Mutating a nanobody against a HicB-like antitoxin

The target is a HicB-like antitoxin domain-containing protein from Eubacteriales, possibly just one domain of it: MSLRFEEFLSPLPTGGLEGEIKVGIRVQVHEDTEDGGFYAVTPDVPGCASRGSTKEEAVENFKEAIRFFLIENAH

The starting design is a 124-residue nanobody: DVQLVESGGGLVHPGGSLRLSCAASGRTFSINLVGWFRQAPGKDREFVAAINLSDGSTYYADSVQGRFTISRDNDKNSVYLQMNSLKPEDTAVYYCAASQIFFQPEREEIYRYWGRGTQVTVSS

This is the structural model for those sequences.
Amino acid sequence: MSLRFEEFLSPLPTGGLEGEIKVGIRVQVHEDTEDGGFYAVTPDVPGCASRGSTKEEAVENFKEAIRFFLIENAH
Amino acid sequence: DVQLVESGGGLVHPGGSLRLSCAASGRTFSINLVGWFRQAPGKDREFVAAINLSDGSTYYADSVQGRFTISRDNDKNSVYLQMNSLKPEDTAVYYCAASQIFFQPEREEIYRYWGRGTQVTVSS
């Protein structure tokens, strides 16, 4: 598992930095033609997945799974 | 929009078996994960077992590994927990839970829907 980071940092008057660090996570959404609905998976975080009634719902639920991954694995 | 109803609890002697059922209704197409948790009096609720409904993968707490089996029926509207070789320590209220997401299935925080629970008592 390897996360892709992008940084958008600017100098502070104190000599430090401030800004944003963004994480790129690929998502693939598939229709489940046998059982109905849609599911989302990622090659970047194998422990995260989701389902939804629509593609959009599957993506929204996928973001929730990623939030758990990022927050709960930050120790 | 998803309702879960547990059944199959009861009183059993040590070494016995029970099968719990979790029936789901409502918007079940969005459910990706079903799990079982249990809570004994005076203790925190703990993870027992879970099944990923997308790929069929199963997960168990160490304390039940080899004794309990989680499975689903073909229409995916019911999930079962077969409990064998039951011990007094397995006495608890057992809850079925479900989520639209899959992530670390032992964590209760990811489960959005919860049943009311069914009592399992293992006693002489």

The model cannot place this nanobody on the target with confidence, so it begins without dependable contacts. All structures and outcomes here are computed predictions, untested by experiment.

Each candidate is made from the baseline, the best design so far, and compared with it. Mutations are always in the nanobody, whose binding loops are CDR1, CDR2 and CDR3. Numbering runs sequentially along each chain and follows no antibody scheme.

Problem: What does I101F do, putting an aromatic ring in place of a branched side chain in CDR3?

Solution: It is a predicted loss. Neither version has a reliable pose, so contacts cannot say why.

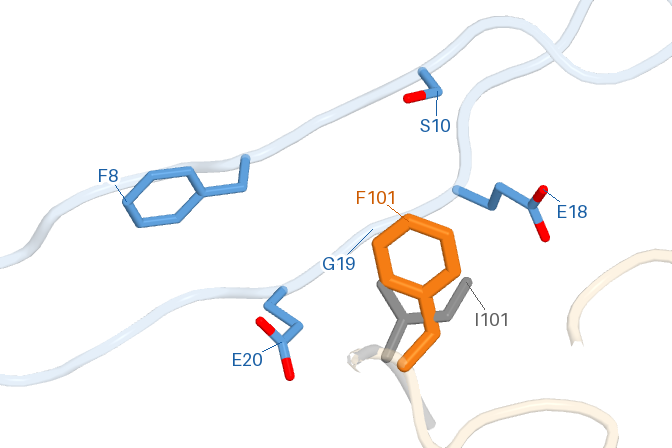
I101F near target Phe8, Glu18 and Glu20, with the old binder laid onto the new pose, the old side chain gray, the new orange and target residues blue. Dashes in these pictures mark polar contacts in a single prediction; the description keeps to bonds found in a majority of the models.

Problem: How does the charge reversal R107E in CDR3 fare?

Solution: The prediction is essentially unchanged. Placement stays uncertain, and Arg107 is kept.

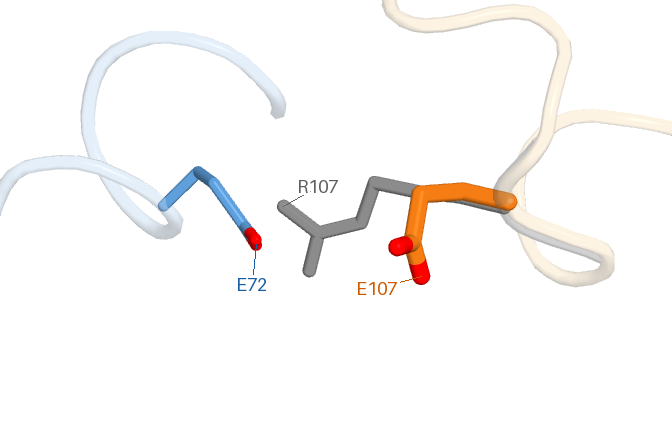
R107E with target Glu72.

Problem: What follows from F102I, which removes a CDR3 ring but keeps the position hydrophobic?

Solution: The candidate is less likely to bind, by the model, and still has no settled position.

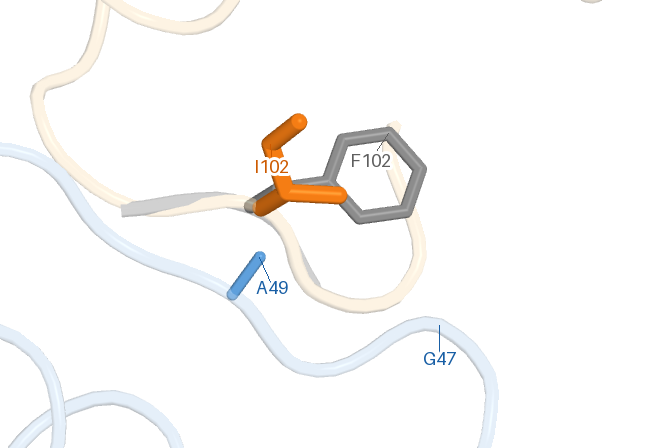
F102I with target Gly47 and Ala49.

Problem: Does moving a side-chain branch in CDR3, as I101L does, matter?

Solution: Yes, it brings a predicted loss, although the two residues are isomers. No trustworthy contacts explain it.

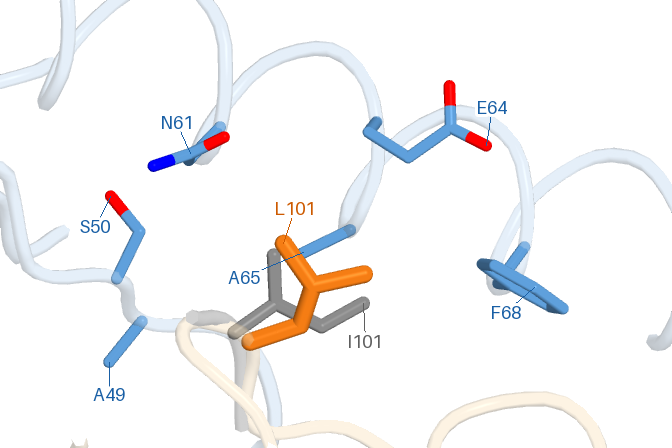
I101L with target Asn61, Glu64, Ala65 and Phe68.

Problem: What about S30T+I110L, conservative mutations in CDR1 and CDR3?

Solution: The pair gives a predicted loss that cannot be assigned to either mutation. The pose remains unresolved.

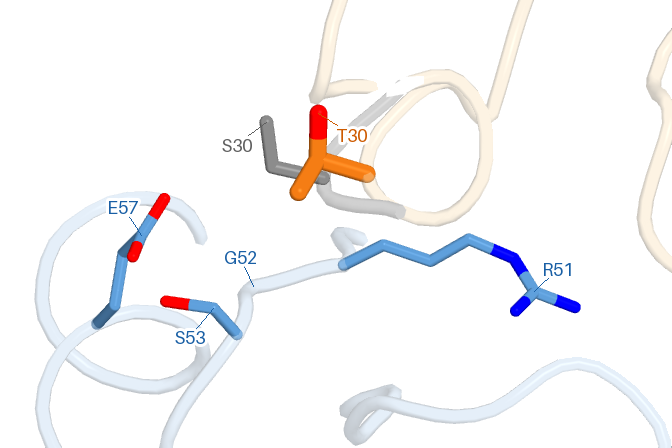
S30T with target Arg51, Gly52, Ser53 and Glu57.

Problem: How does CDR3 take F103L+I110N, which removes a ring and adds a polar amide?

Solution: By the model, binding becomes less likely. Both mutations reduce hydrophobic surface, but there is no firm pose to connect that to the result.

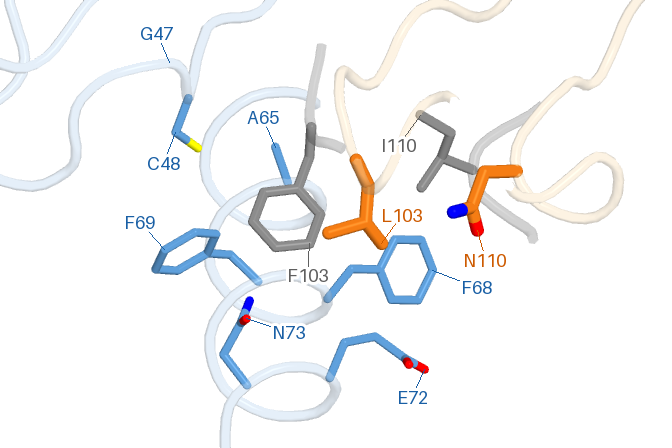
F103L+I110N with target Cys48, Phe68, Phe69 and Glu72.

Problem: What happens when F102Q makes this CDR3 position polar?

Solution: The model sees no real change, and placement is still doubtful. Glutamine fares better than isoleucine did, so hydrophobicity alone seems a poor guide here. Phe102 stays.

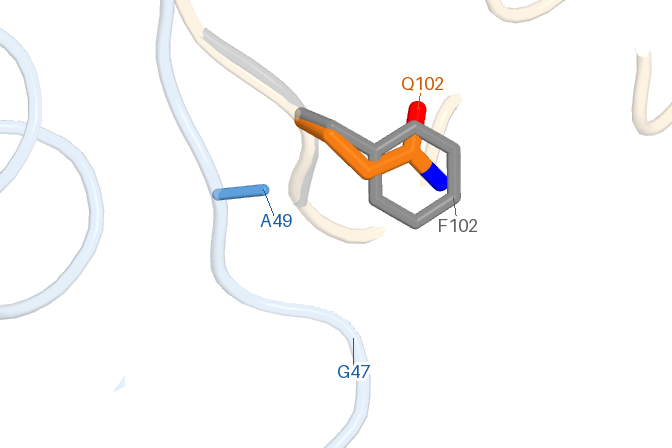
F102Q with target Gly47 and Ala49.

Problem: What comes of S30G+E109Q, freeing the CDR1 backbone and removing a CDR3 charge?

Solution: The result is a predicted loss, with no dependable pose and no way to separate the two effects.

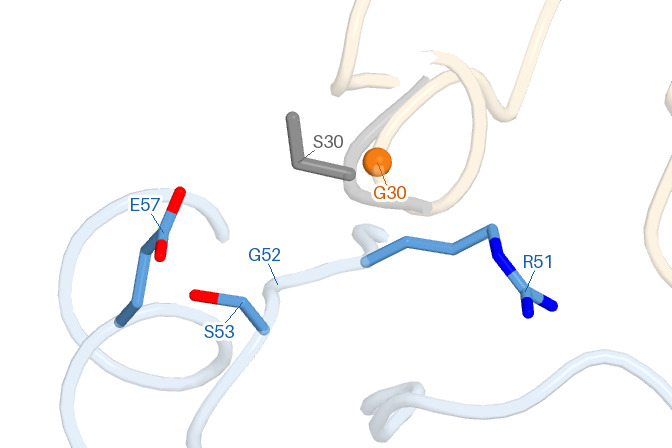
S30G with target Arg51, Gly52, Ser53 and Glu57.

Problem: How does I101M, with its flexible, unbranched side chain, compare in CDR3?

Solution: It is less likely to bind, by the model, and remains unplaced. Three hydrophobic replacements have now fallen short, suggesting that isoleucine's particular shape matters.

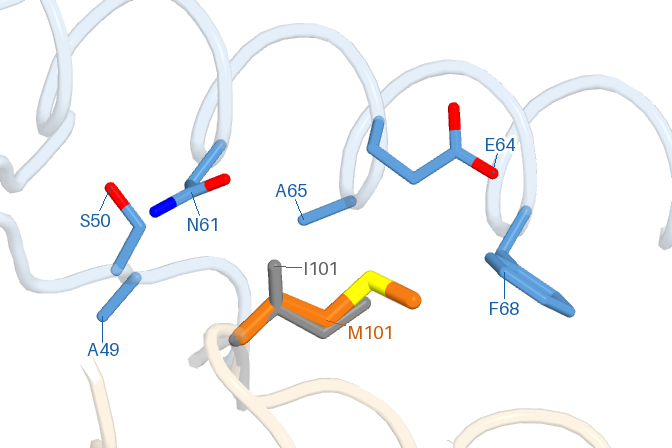
I101M with target Asn61, Glu64, Ala65 and Phe68.

Problem: What is the effect of S30R+I110P, adding a positive charge to CDR1 and a rigid proline to CDR3?

Solution: A predicted loss follows, which the uncertain pose cannot explain. The starting design remains the baseline.

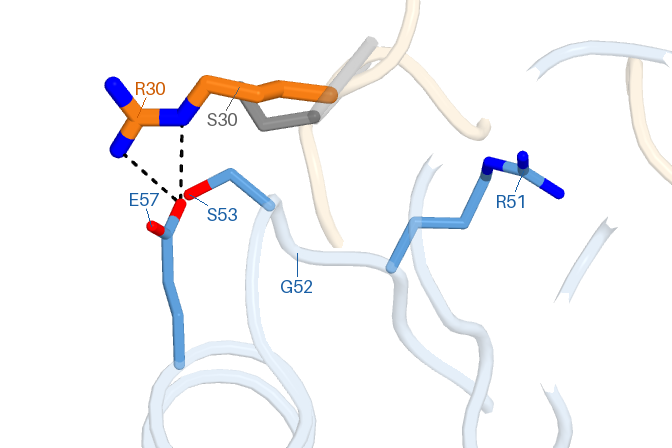
S30R with target Arg51, Gly52, Ser53 and Glu57.

Problem: What does F29D+S54I do, making a CDR1 position acidic and a CDR2 position hydrophobic?

Solution: It yields a predicted gain and becomes the baseline. The nanobody now has a defined pose. Its Asp29 rests against target Ser53 and hydrogen-bonds to it, with another hydrogen bond, involving backbone, to target Arg51. Its Ile54 lies against target Tyr39 and Arg51.

Aspartate can accept hydrogen bonds that a phenyl ring cannot, while isoleucine offers nonpolar surface to tyrosine's ring and arginine's long stem. Both plausibly help, but neither is tested alone.

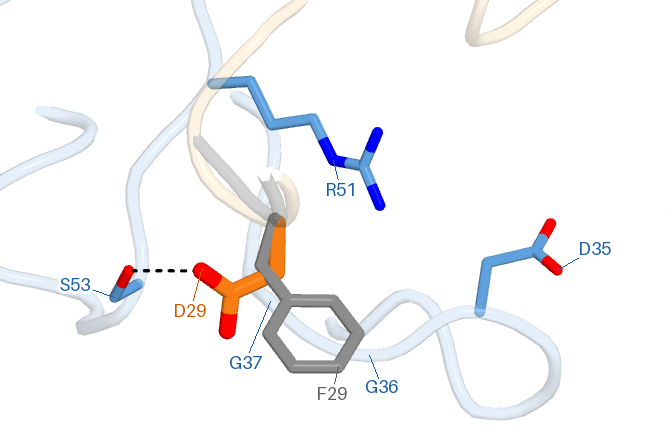
F29D with target Asp35, Gly36, Gly37, Arg51 and Ser53.

Problem: How does F103M fare, exchanging a CDR3 ring for a flexible hydrophobic chain?

Solution: It is a predicted loss. Phe103 nestles against target Cys48, Phe68, Phe69 and Glu72, whereas methionine keeps only the first three. A broad ring probably fills this partly aromatic patch better.

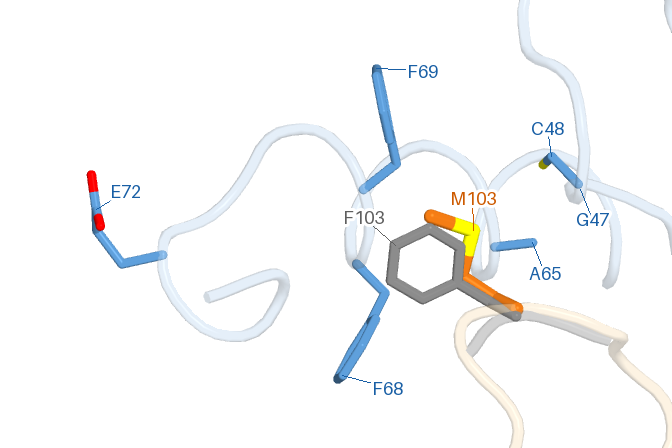
F103M with target Cys48, Phe68, Phe69 and Glu72.

Problem: What changes when Q104N shortens a CDR3 amide side chain by one carbon?

Solution: The candidate is more likely to bind, by the model, and is carried forward. Gln104 only grazes target Glu72, but Asn104 hydrogen-bonds to it, perhaps because the shorter chain positions its amide better. Elsewhere, nanobody Lys76 gains a salt bridge to target Glu34.

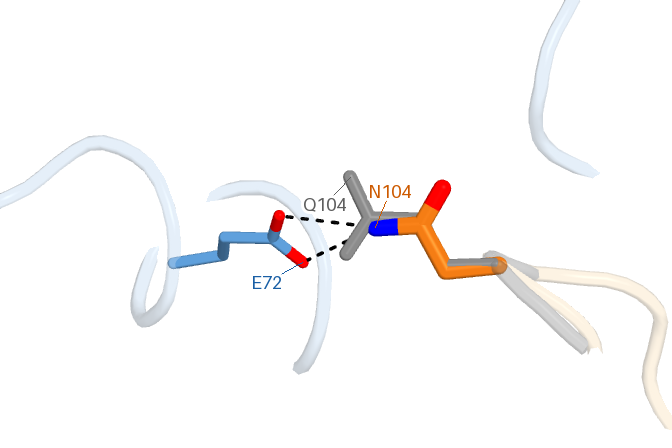
Q104N with target Glu72.

Problem: What results from N32A, trimming a CDR1 side chain to a methyl group?

Solution: This is a predicted gain, and Ala32 joins the baseline. Like asparagine, it sits against target Ser50 and Arg51, but nanobody Ile54 now also reaches target Ala49 and Ser50. The smaller residue may let the loops settle closer. The Lys76 salt bridge disappears, so it seems dispensable.

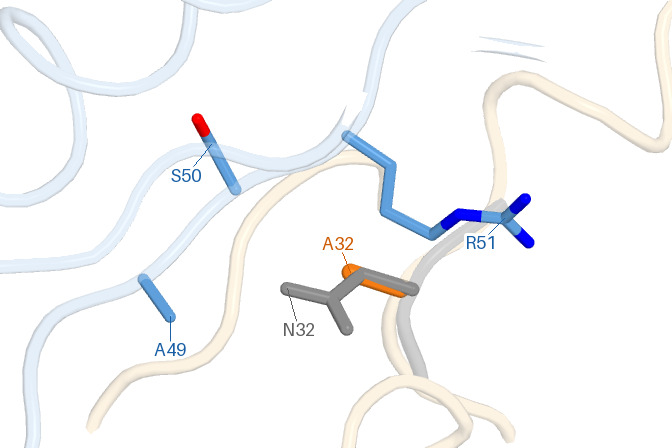
N32A with target Ala49, Ser50 and Arg51.

Problem: What does R107L do, replacing a CDR3 charge with a hydrophobic side chain?

Solution: The prediction holds level, so Arg107 stays. Its salt bridge to target Glu72 gives way to leucine lying against target Phe68, and nanobody Asn104 loses its hydrogen bond to Glu72. The new packing may offset those polar contacts.

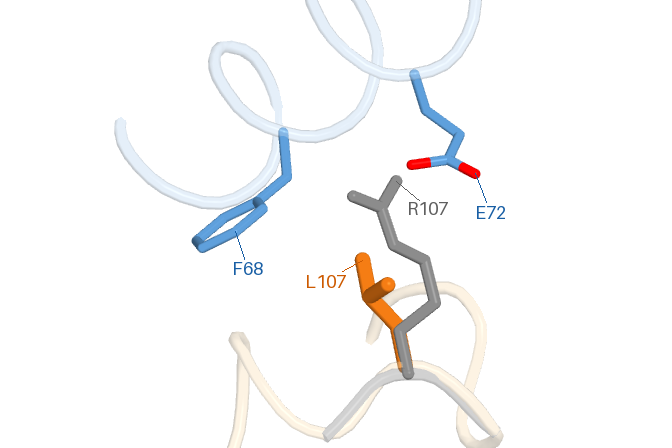
R107L with target Phe68 and Glu72.

Problem: Does R112K, swapping one positive residue for another in CDR3, matter?

Solution: It makes no appreciable predicted difference and is not kept. Neither side chain touches the target consistently, which probably explains the tolerance.

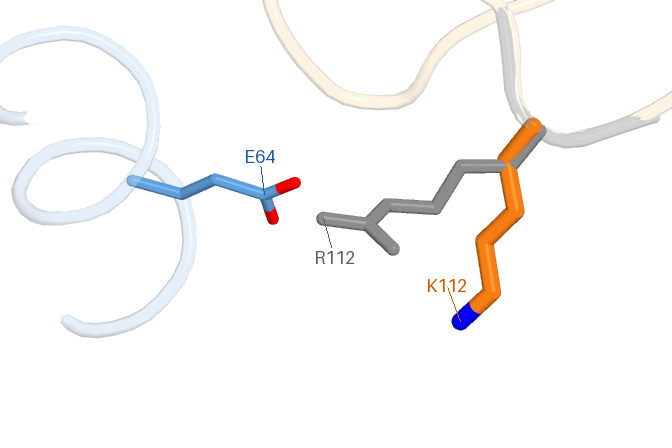
R112K with target Glu64.

Problem: What happens when they are combined as R107L+R112K?

Solution: Again the prediction is about even, and the baseline stands. Leu107 trades the salt bridge with target Glu72 for contact with target Phe68, while Lys112 finds no lasting partner.

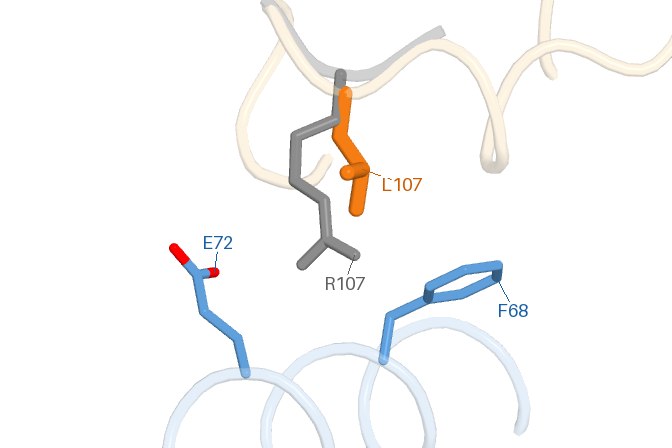
R107L with target Phe68 and Glu72.

Problem: How does F103L fare by itself in CDR3?

Solution: The model makes it less likely to bind. Leucine retains target Cys48, Phe68 and Phe69 but misses Glu72. Nanobody Ile54 also loses target Ala49, and nanobody Ile101 loses target Glu64, hinting that the ring helps seat the wider interface.

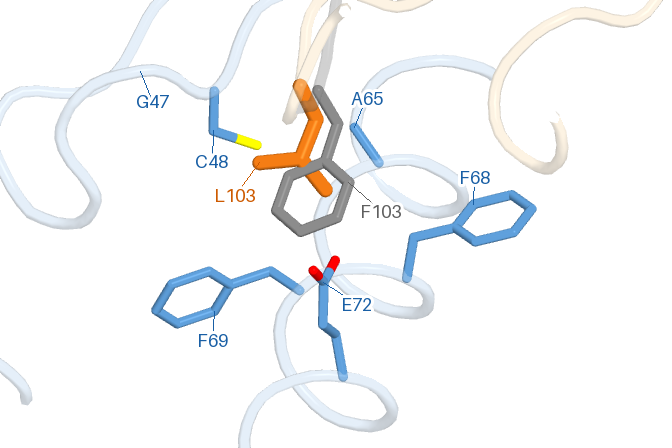
F103L with target Cys48, Phe68, Phe69 and Glu72.

Problem: What about F103S, which puts a small, polar residue there?

Solution: It too is a predicted loss. Serine merely brushes target Gly47, Cys48, Ala65, Phe68 and Phe69, probably leaving the ring's space underfilled. Nanobody Ile101 loses target Phe68, and nanobody Asn104 touches target Glu72 without its hydrogen bond.

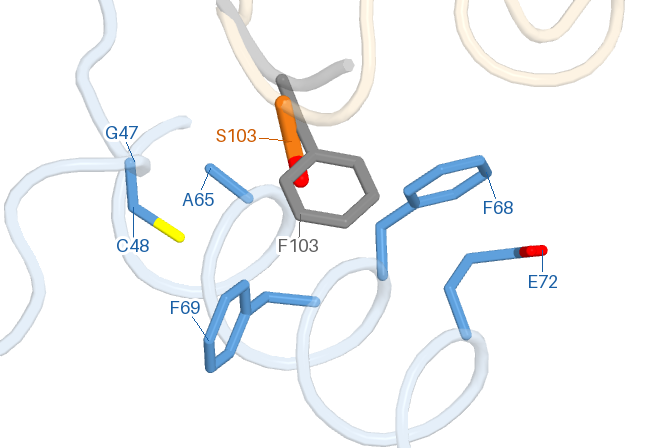
F103S with target Gly47, Cys48, Ala65, Phe68 and Phe69.

The best design overall carries F29D+N32A+S54I+Q104N: DVQLVESGGGLVHPGGSLRLSCAASGRTDSIALVGWFRQAPGKDREFVAAINLIDGSTYYADSVQGRFTISRDNDKNSVYLQMNSLKPEDTAVYYCAASQIFFNPEREEIYRYWGRGTQVTVSS

It shows a large predicted gain over the start, although the model is only moderately confident of its interface.

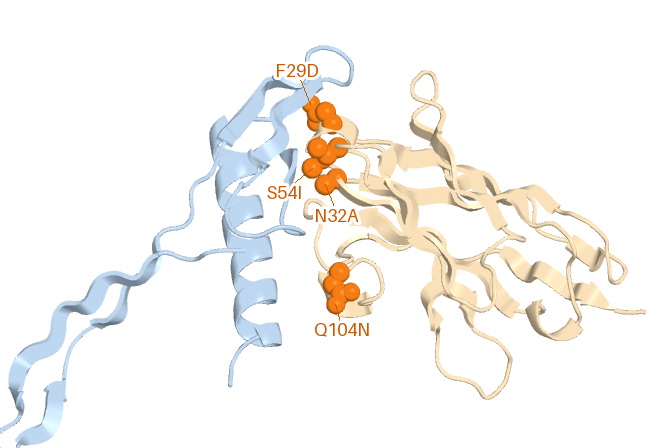
The final complex, with the target pale blue, the nanobody pale orange and side chains that differ from the start as orange spheres.

On the target's helical surface, the predictions favor hydrophobic side chains of particular shapes. Nanobody Phe103 covers target Cys48, Phe68, Phe69 and Glu72, while Ile101 lies along target Asn61, Glu64, Ala65 and Phe68. Ile110 also meets target Phe68, but is never mutated alone.

Along target residues 49 to 53, the modelled interface relies on backbone hydrogen bonds and close packing. Nanobody Phe102 pairs backbone to backbone with target Ala49, which may be why glutamine is tolerated there, though that leaves isoleucine's loss unexplained. Nanobody Gln100 pairs likewise with target Arg51. Here the predictions favor small Ala32 and, as a pair, hydrogen-bonding Asp29 and hydrophobic Ile54.

Acidic target residues receive polar partners. The short amide of nanobody Asn104 is favored beside target Glu72, where the salt bridge from Arg107 appears replaceable. Nanobody Arg27 and framework Arg72 form salt bridges to target Glu57 and Asp35, respectively, though their importance is untested.

What the predictions disfavor is replacing the ring at nanobody position 103 with methionine, leucine or serine and, judging from candidates without a firm pose, exchanging Ile101 for other hydrophobic shapes.